Changing a nanobody's grip on flavodoxin

The target is flavodoxin from Eubacteriales: MNSKKLVVYYSMDGNTKQVAEKIHKATGADIVEIDTVIPYTGTDEEIVKQGEDEVKRKYMPQIKPLQVNLGDYDTIIIGTPTWWYTMSPAILTFITSNDFAGKTVIPFQTHAGWPGHGMKDIKDACKDASVMNEKTIKFSPQQFGLMETSEKELSKWIETLK

The starting nanobody, with both chains numbered sequentially: QVQLVESGGGLVQAGGSLRLSCAASGYISDGGSMGWFRQAPGKEREGVAAMSLWSGDTLYADSVKGRFTISRDKGKNTVYLQMDSLKPEDTATYYCAAMFMLPSGIKLYHWGQGTQVTVSS

Computed backbone of the complex, before any changes:
């Protein structure tokens, strides 16, 4: 009996996408990106203020339909960037809009030095799932795309997903 | 043009305290954050503490949580880092920074020249 795995992620700057693609290539898990119906646009100041407001009021932006049936998967690997100490609002929408009972949920969180309480919040939002094997991955605060978590450390964790 | 000027560094014994100050001489976006990074010899620069100028919310590295406190003067562009229960591993150059804390990234847009903190055993 084969366990079927799906990587679901949201990525604004490409860091979370980079990790999700490594998981896909190494494990053969299916992969899908979450997009919001209304994109985040504007100046850096506007994006930061909107993101903080959305996180603090637990706003759930509408997300585009996924092109997969979650019922087909036993394990959901959920990738999020860090938005104001926690998961992105789009990931909150995904988690709260779906039933994970009976599934394994494996969260990973990309961050630039302050992951905050994102893993706790994901676990709390997925109360009826088996949430395990979580990972934080550090990227440079000065250069987007530069992973500071070593390739060796990341590869060791990805091996546990197989 | 904005300049960030750190002060308050020095030599202190383990278990001691220091208070760092960072004064901004110009406009800092109220949608941004101010905070502290540090760099020890042979290590990458790491975030220590940050405060949102918009909300006042604070963020700390795990290694300093419970020992360091970031604060600011009301109505001023000055932030402080109170460092208590100092350990030799806190020895580093401490940099003040103004930044935007974007999703999964930080965009530094001003930073200071740094102030040395040395903690002797």
């Amino acid at each position: 009996m084969n366990s079927k795995k799906l990587v679901v992620y949201y990525s604004m700057d490409g860091n979370t996408k980079q990790v999700a693609e490594k998981i896909h290539k190494a494990t053969g898990a299916d992969i899908v990106e979450i997009d919001t119906v209304i994109p985040y646009t504007g100046t850096d100041e506007e994006i930061v203020k909107q993101g903080e407001d959305e996180v603090k009021r637990k706003y759930m932006p509408q997300i585009k339909p996924l092109q997969v049936n979650l019922g087909d998967y036993d394990t959901i690997i959920i990738g999020t960037p860090t938005w104001w100490y926690t998961m992105s609002p789009a990931i909150l929408t995904f988690i709260t809009s779906n039933d994970f009972a009976g599934k394994t949920v494996i969260p990973f969180q990309t961050h630039a030095g302050w992951p905050g309480h994102g893993m706790k919040d994901i676990k709390d939002a997925c109360k009826d799932a088996s949430v395990m094997n979580e990972k934080t991955i550090k990227f440079s605060p000065q250069q987007f795309g530069l992973m500071e978590t070593s390739e060796k450390e990341l590869s060791k964790w990805i091996e546990t997903l197989k | 043009q904005v300049q960030l000027v750190e002060s308050g560094g020095g030599l202190v014994q383990a278990g001691g305290s220091l208070r760092l100050s960072c004064a901004a001489s110009g406009y800092i976006s109220d949608g941004g954050s101010m905070g502290w990074f540090r760099q020890a010899p042979g290590k990458e620069r790491e975030g220590v503490a940050a405060m949102s100028l918009w909300s006042g919310d604070t963020l700390y590295a795990d290694s300093v949580k419970g020992r360091f406190t970031i604060s600011r003067d009301k109505g001023k562009n000055t932030v402080y880092l109170q460092m208590d229960s100092l350990k030799p591993e806190d020895t580093a150059t401490y940099y003040c920074a103004a930044m935007f804390m974007l999703p999964s990234g930080i965009k530094l847009y001003h930073w200071g020249q740094g102030t040395q903190v040395t903690v002797s055993s």

The structures and binding changes described here are a computational model's predictions, not experimental observations.

The first mutant combines L102→W and K107→E in CDR3 and is predicted to be harmful. Originally, L102 rests against the target's D44 and V48, while K107 forms a salt bridge with D44. Reversing that charge could cause repulsion, but the mutant cannot be placed reliably on the target. The starting design remains the template, the best design so far and the basis for the next mutant.

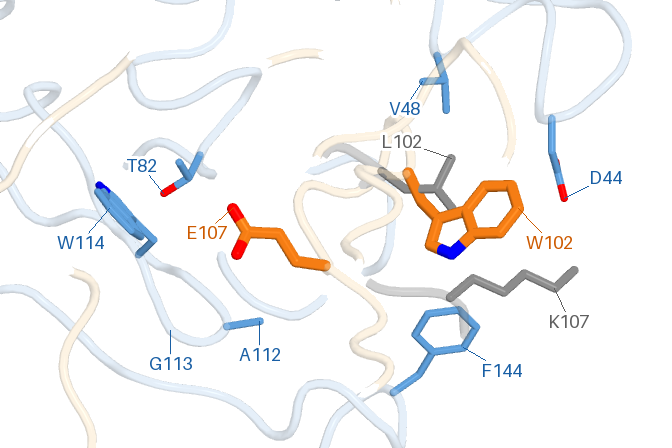
L102→W and K107→E near target D44, V48 and F144, with old side chains gray, new ones orange and target residues blue. Here and below, any dashes link polar atoms that lie close in one sampled model; the text follows the consensus of the predictions, so the two can differ.

D30→N in CDR1, A50→W in CDR2 and F100→M in CDR3 are together computed to be unfavorable. The template's D30 pairs with target K49, A50 touches target W114, and F100 lies against target D44, E45 and V48. Losing a salt bridge or crowding W114 might be responsible, though the new pose is too uncertain to tell.

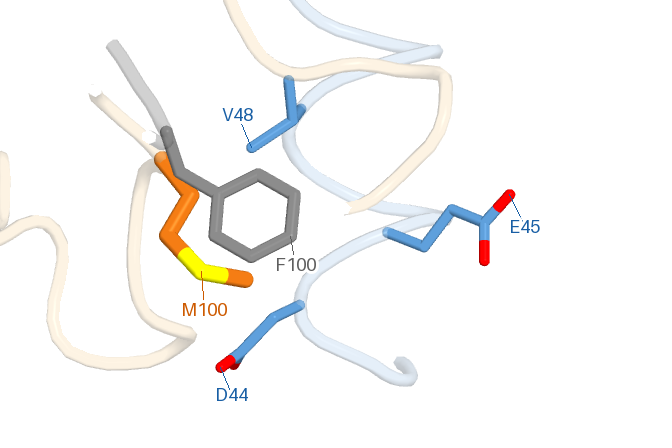
F100→M with target D44, E45 and V48.

Next come G32→S, W54→Y and M101→F, one in each CDR, which are predicted to be helpful. Where W54 lay against target K49 and E52, tyrosine keeps K49 and hydrogen bonds to D53. M101 touched only target W114, whereas phenylalanine also reaches W84 and Y85, plausibly a good fit among aromatic rings. Position 32 makes no lasting contact either way. All three substitutions enter the template.

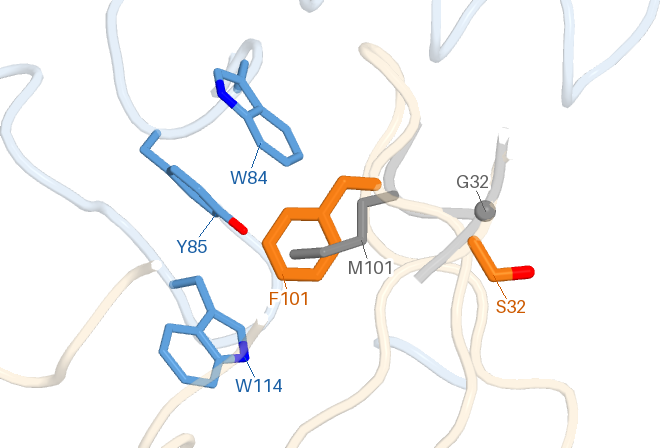
M101→F and G32→S with target W84, Y85 and W114.

Combining Y54→W and T58→F in CDR2 with P103→E in CDR3 is predicted to be very harmful. T58 only grazed the target, but Y54 supplied the bond to D53, and P103 nestled against target M12, I47 and W83. No dependable pose emerges, although a charged, flexible glutamate seems ill suited to the proline's greasy surroundings.

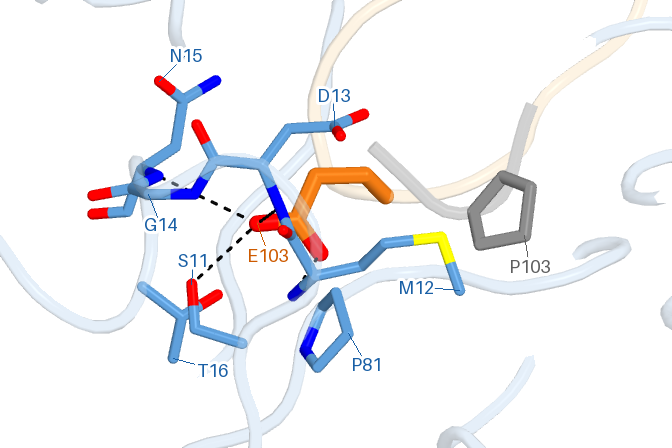
P103→E with target M12, D13 and N15.

The mutant with Y54→D, F101→L and L102→V is computed to be strongly unfavorable. It shrinks side chains that covered target K49 and D53, the aromatic cluster, and D44 and V48, respectively. An aspartate near target D53 might also be repelled, but the model settles on no clear arrangement.

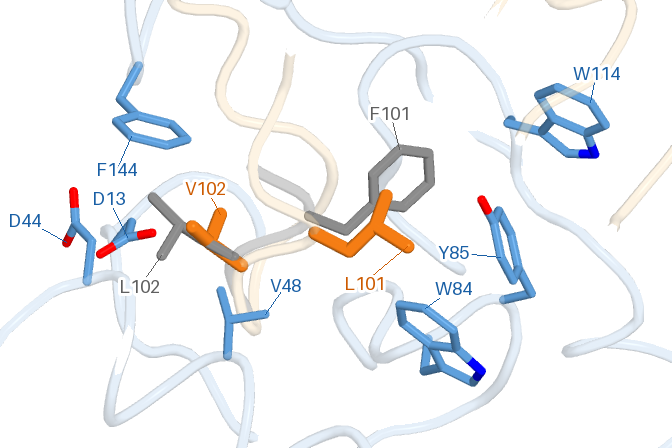
F101→L and L102→V with target D44, V48, W84, Y85 and W114.

S52→Y in CDR2 with S104→F in CDR3 is predicted to be harmful. Both rings reach more of the target, Y52 adding V48 and F104 adding M12 and F144. However, the hydrogen bond from S52 to target E52 disappears, and the binder's Y54 lets go of D53. The extra packing apparently does not repay these polar losses.

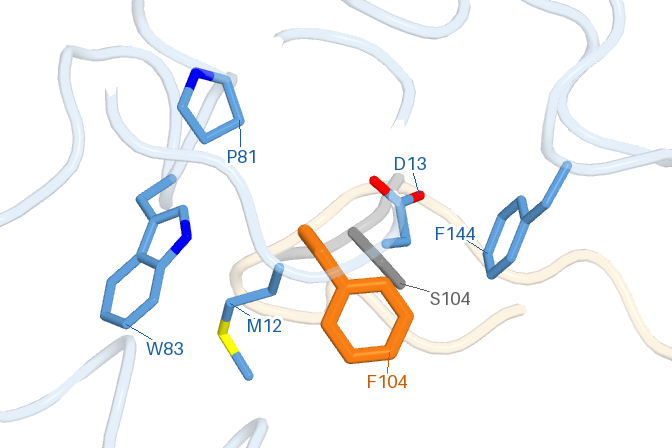
S104→F with target M12, D13 and F144.

For F101→L and I106→G, both in CDR3, the prediction is harmless, with little change. Leucine keeps target W84 and Y85 but loses W114, and glycine gives up the isoleucine's packing on target A112 and W114. Those contacts seem dispensable here. The template stays as it is.

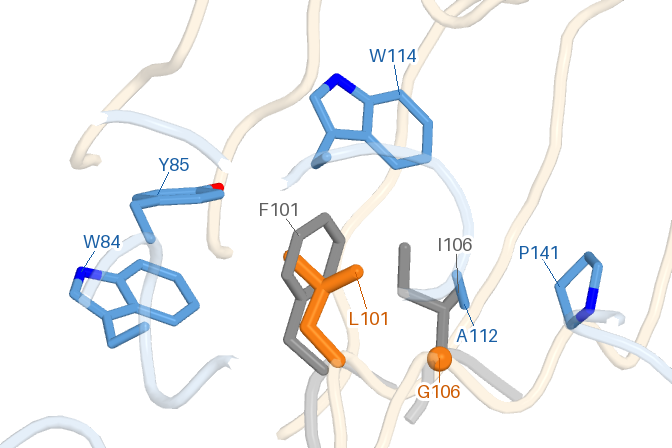
F101→L and I106→G with target W84, Y85, A112 and W114.

L102→W and K107→E return, now on the template containing S32, Y54 and F101, and are computed to be favorable. The contacts offer little explanation: W102 only brushes the target, and E107 gives up the salt bridge to target D44. Elsewhere, the binder's I106 leaves A112 and W114 while its Y109 meets P141, suggesting that the loop rearranges. Both substitutions are kept, a reminder that the same pair can fare differently in a different background.

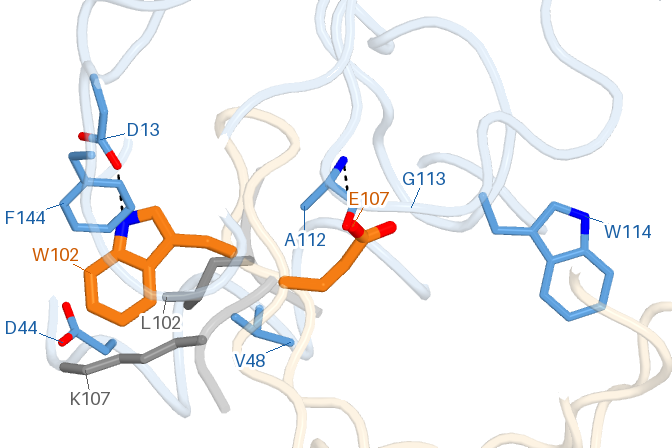
L102→W and K107→E with target D44, V48, W114 and F144.

S33→I in CDR1, joined by F100→L and E107→Q, is predicted to be very harmful. I33 presses on target W84, which serine only skimmed, L100 retains target V48, and Q107 moves from the edge of target P141 onto F144. Nothing in these contacts accounts for so large a drop.

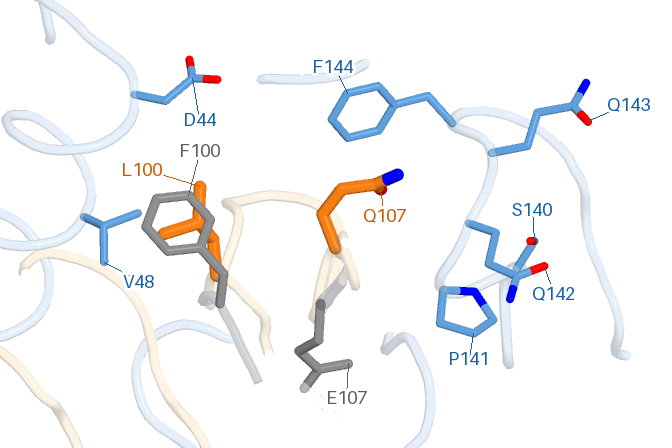
E107→Q and F100→L with target V48, P141 and F144.

Two conservative CDR2 substitutions, Y54→F and L59→I, are predicted to be harmless, leaving things about level. F54 still meets target K49 but loses D53, and I59 covers target Y85 and W114 as leucine did. The tyrosine's hydrogen bond therefore looks optional. Neither substitution is adopted.

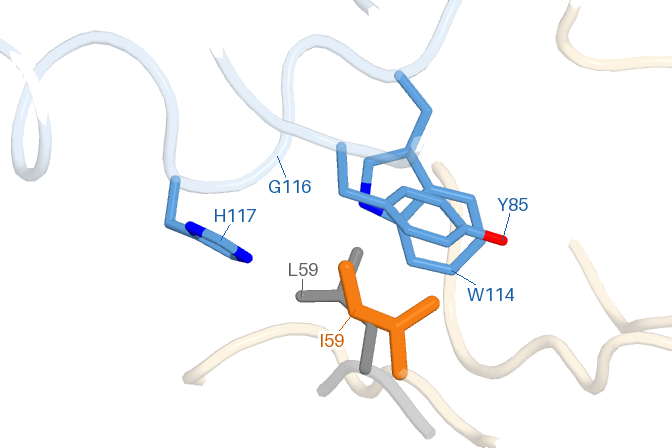
L59→I with target Y85 and W114.

D57→S in CDR2 and I106→N in CDR3 are computed to be favorable. S57 hydrogen bonds to target K56, which the aspartate merely touched, while N106 has less contact with target F144 than isoleucine had. Removing a negative charge near target E52 may help, although neither substitution is tested alone. This mutant becomes the template.

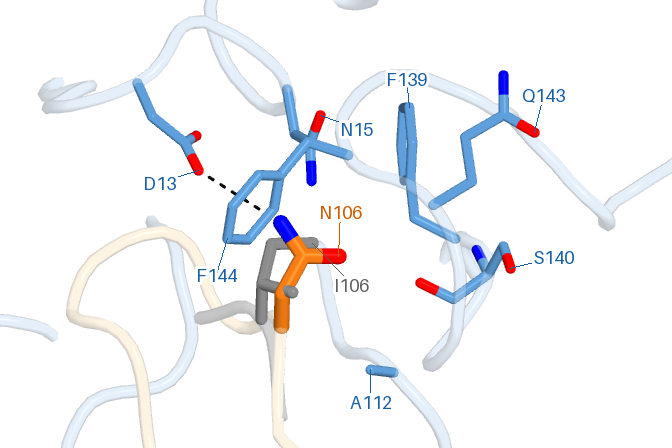
I106→N with target N15 and F144.

With G31→Y in CDR1 and M99→I and L108→Y in CDR3, the mutant is predicted to be helpful. The new side chains themselves do little: Y31 has no persistent partner, I99 grazes target Y85 as methionine did, and Y108 touches target P141 more lightly than leucine. The benefit may be indirect, since the binder's S32 and Y54 now reach W84 and its F101 reaches V48. The D30 salt bridge and the Y54 bond to D53 are lost, yet all three substitutions carry forward.

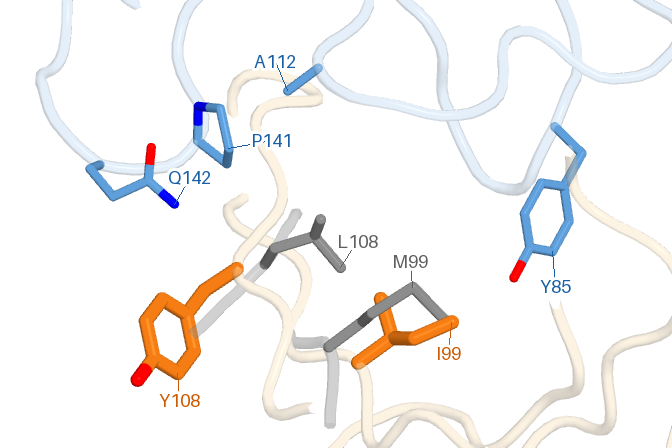
L108→Y and M99→I with target Y85 and P141.

Taken together, S33→N, F101→L and W102→L are computed to be unfavorable. N33 preserves the serine's hydrogen bond to target Y85 and adds W84, but L101 loses target V48, and L102 trades target F144 for V48. The binder's S32 and Y54 also leave W84. New CDR1 contacts with target E45 and K49 apparently fail to compensate.

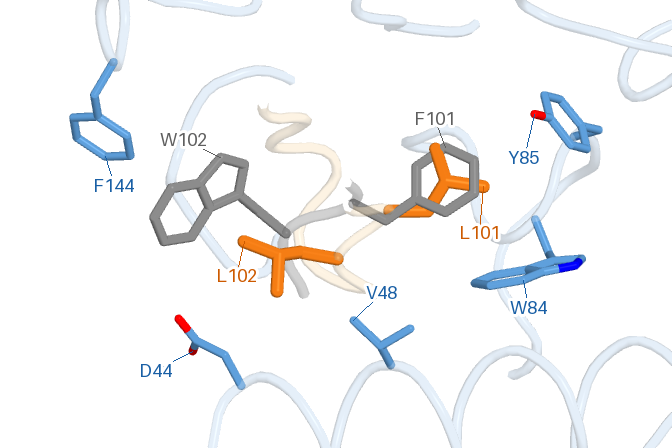
F101→L and W102→L with target V48, W84, Y85 and F144.

The pair F101→I and S104→K is predicted to be harmful. Isoleucine holds target W84 and Y85 but falls short of V48. Lysine lies against target M12 and D13, losing the serine's hydrogen bond to D13 without forming a salt bridge. Either loss could matter.

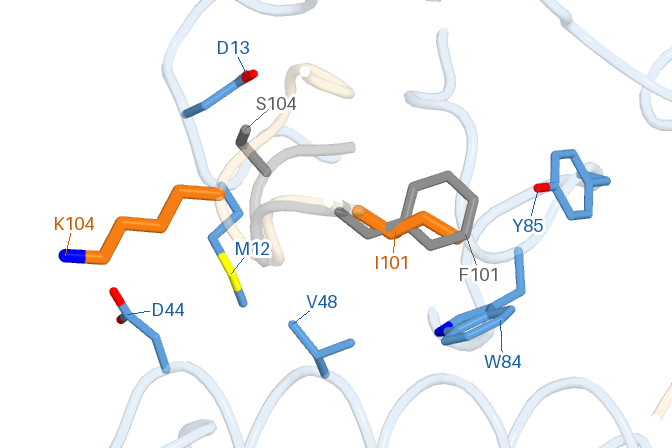
F101→I and S104→K with target M12, D13, V48, W84 and Y85.

S55→Q in CDR2 plus S104→H is computed to be unfavorable. Q55 still bonds to target E52, now through backbone, and the binder's S57 switches from K56 to E52. H104 touches target D13 without the serine's hydrogen bond. Larger side chains may disturb polar contacts that serines make neatly.

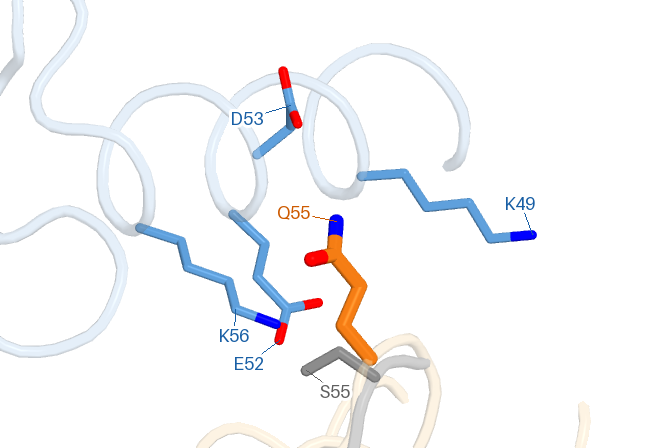
S55→Q with target E52 and K56.

On its own, F100→K is predicted to be very helpful. Neither the phenylalanine nor the lysine holds a steady target contact in this background. Instead, the binder's Y109 gains packing on target A112 and backbone hydrogen bonds with P141 and Q142, while its E107 loses a bond to G113. Lysine may tolerate solvent better or let CDR3 settle differently. The substitution is kept.

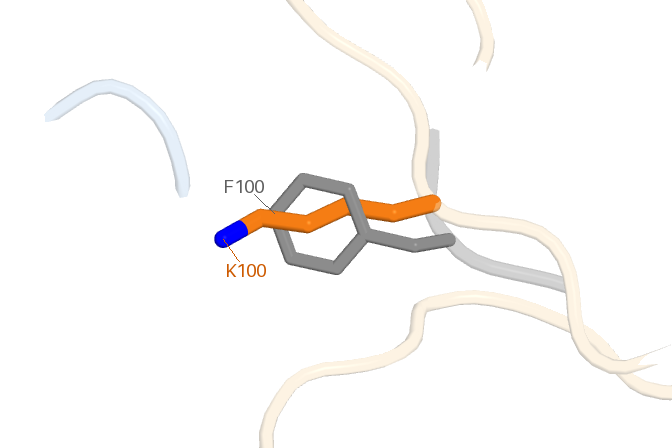
F100→K, with no target residue close enough to be drawn.

This mutant is the best overall, with a confidently modelled interface and a large predicted gain over the start: QVQLVESGGGLVQAGGSLRLSCAASGYISDYSSMGWFRQAPGKEREGVAAMSLYSGSTLYADSVKGRFTISRDKGKNTVYLQMDSLKPEDTATYYCAAIKFWPSGNEYYHWGQGTQVTVSS

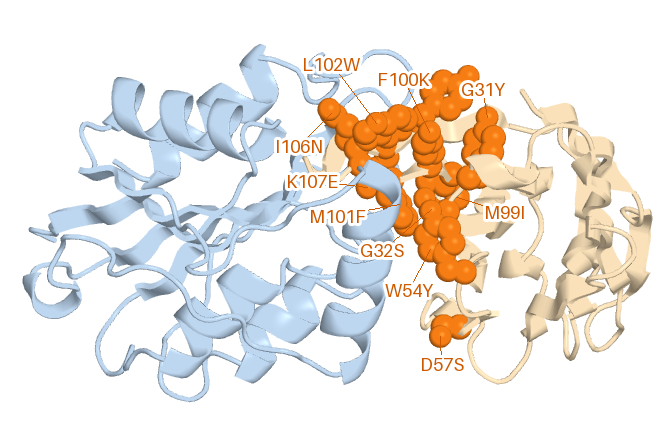
The final complex, with the target pale blue, the binder pale orange and side chains that differ from the start as orange spheres.

Against this flavodoxin, the predictions favor covering the target's aromatic W84, Y85 and W114. The binder does so with rings at 37, 54 and 101, a branched hydrophobic residue at 59, and small residues at 32, 33 and 50. Phenylalanine at 101 also reaches target V48, although leucine is tolerated in one earlier background. Beside it, P103 fits against target M12, I47 and V48, and W102 spans target D44 and F144.

Around that core, the predictions favor small polar side chains: serines at 52 and 55 for target E52, serine at 57 for K56, and asparagine at 106 for N15. Y109 secures the target's A112 and P141 region, and lysine is preferred to phenylalanine at 100, the only substitution tested alone. The choices to avoid, all judged in combination, are enlarging the serines at 33, 52, 55 or 104 and placing acids at 54 or 103. Extra packing is not reliably rewarded, and the starting salt bridges to target D44 and K49 need not be preserved.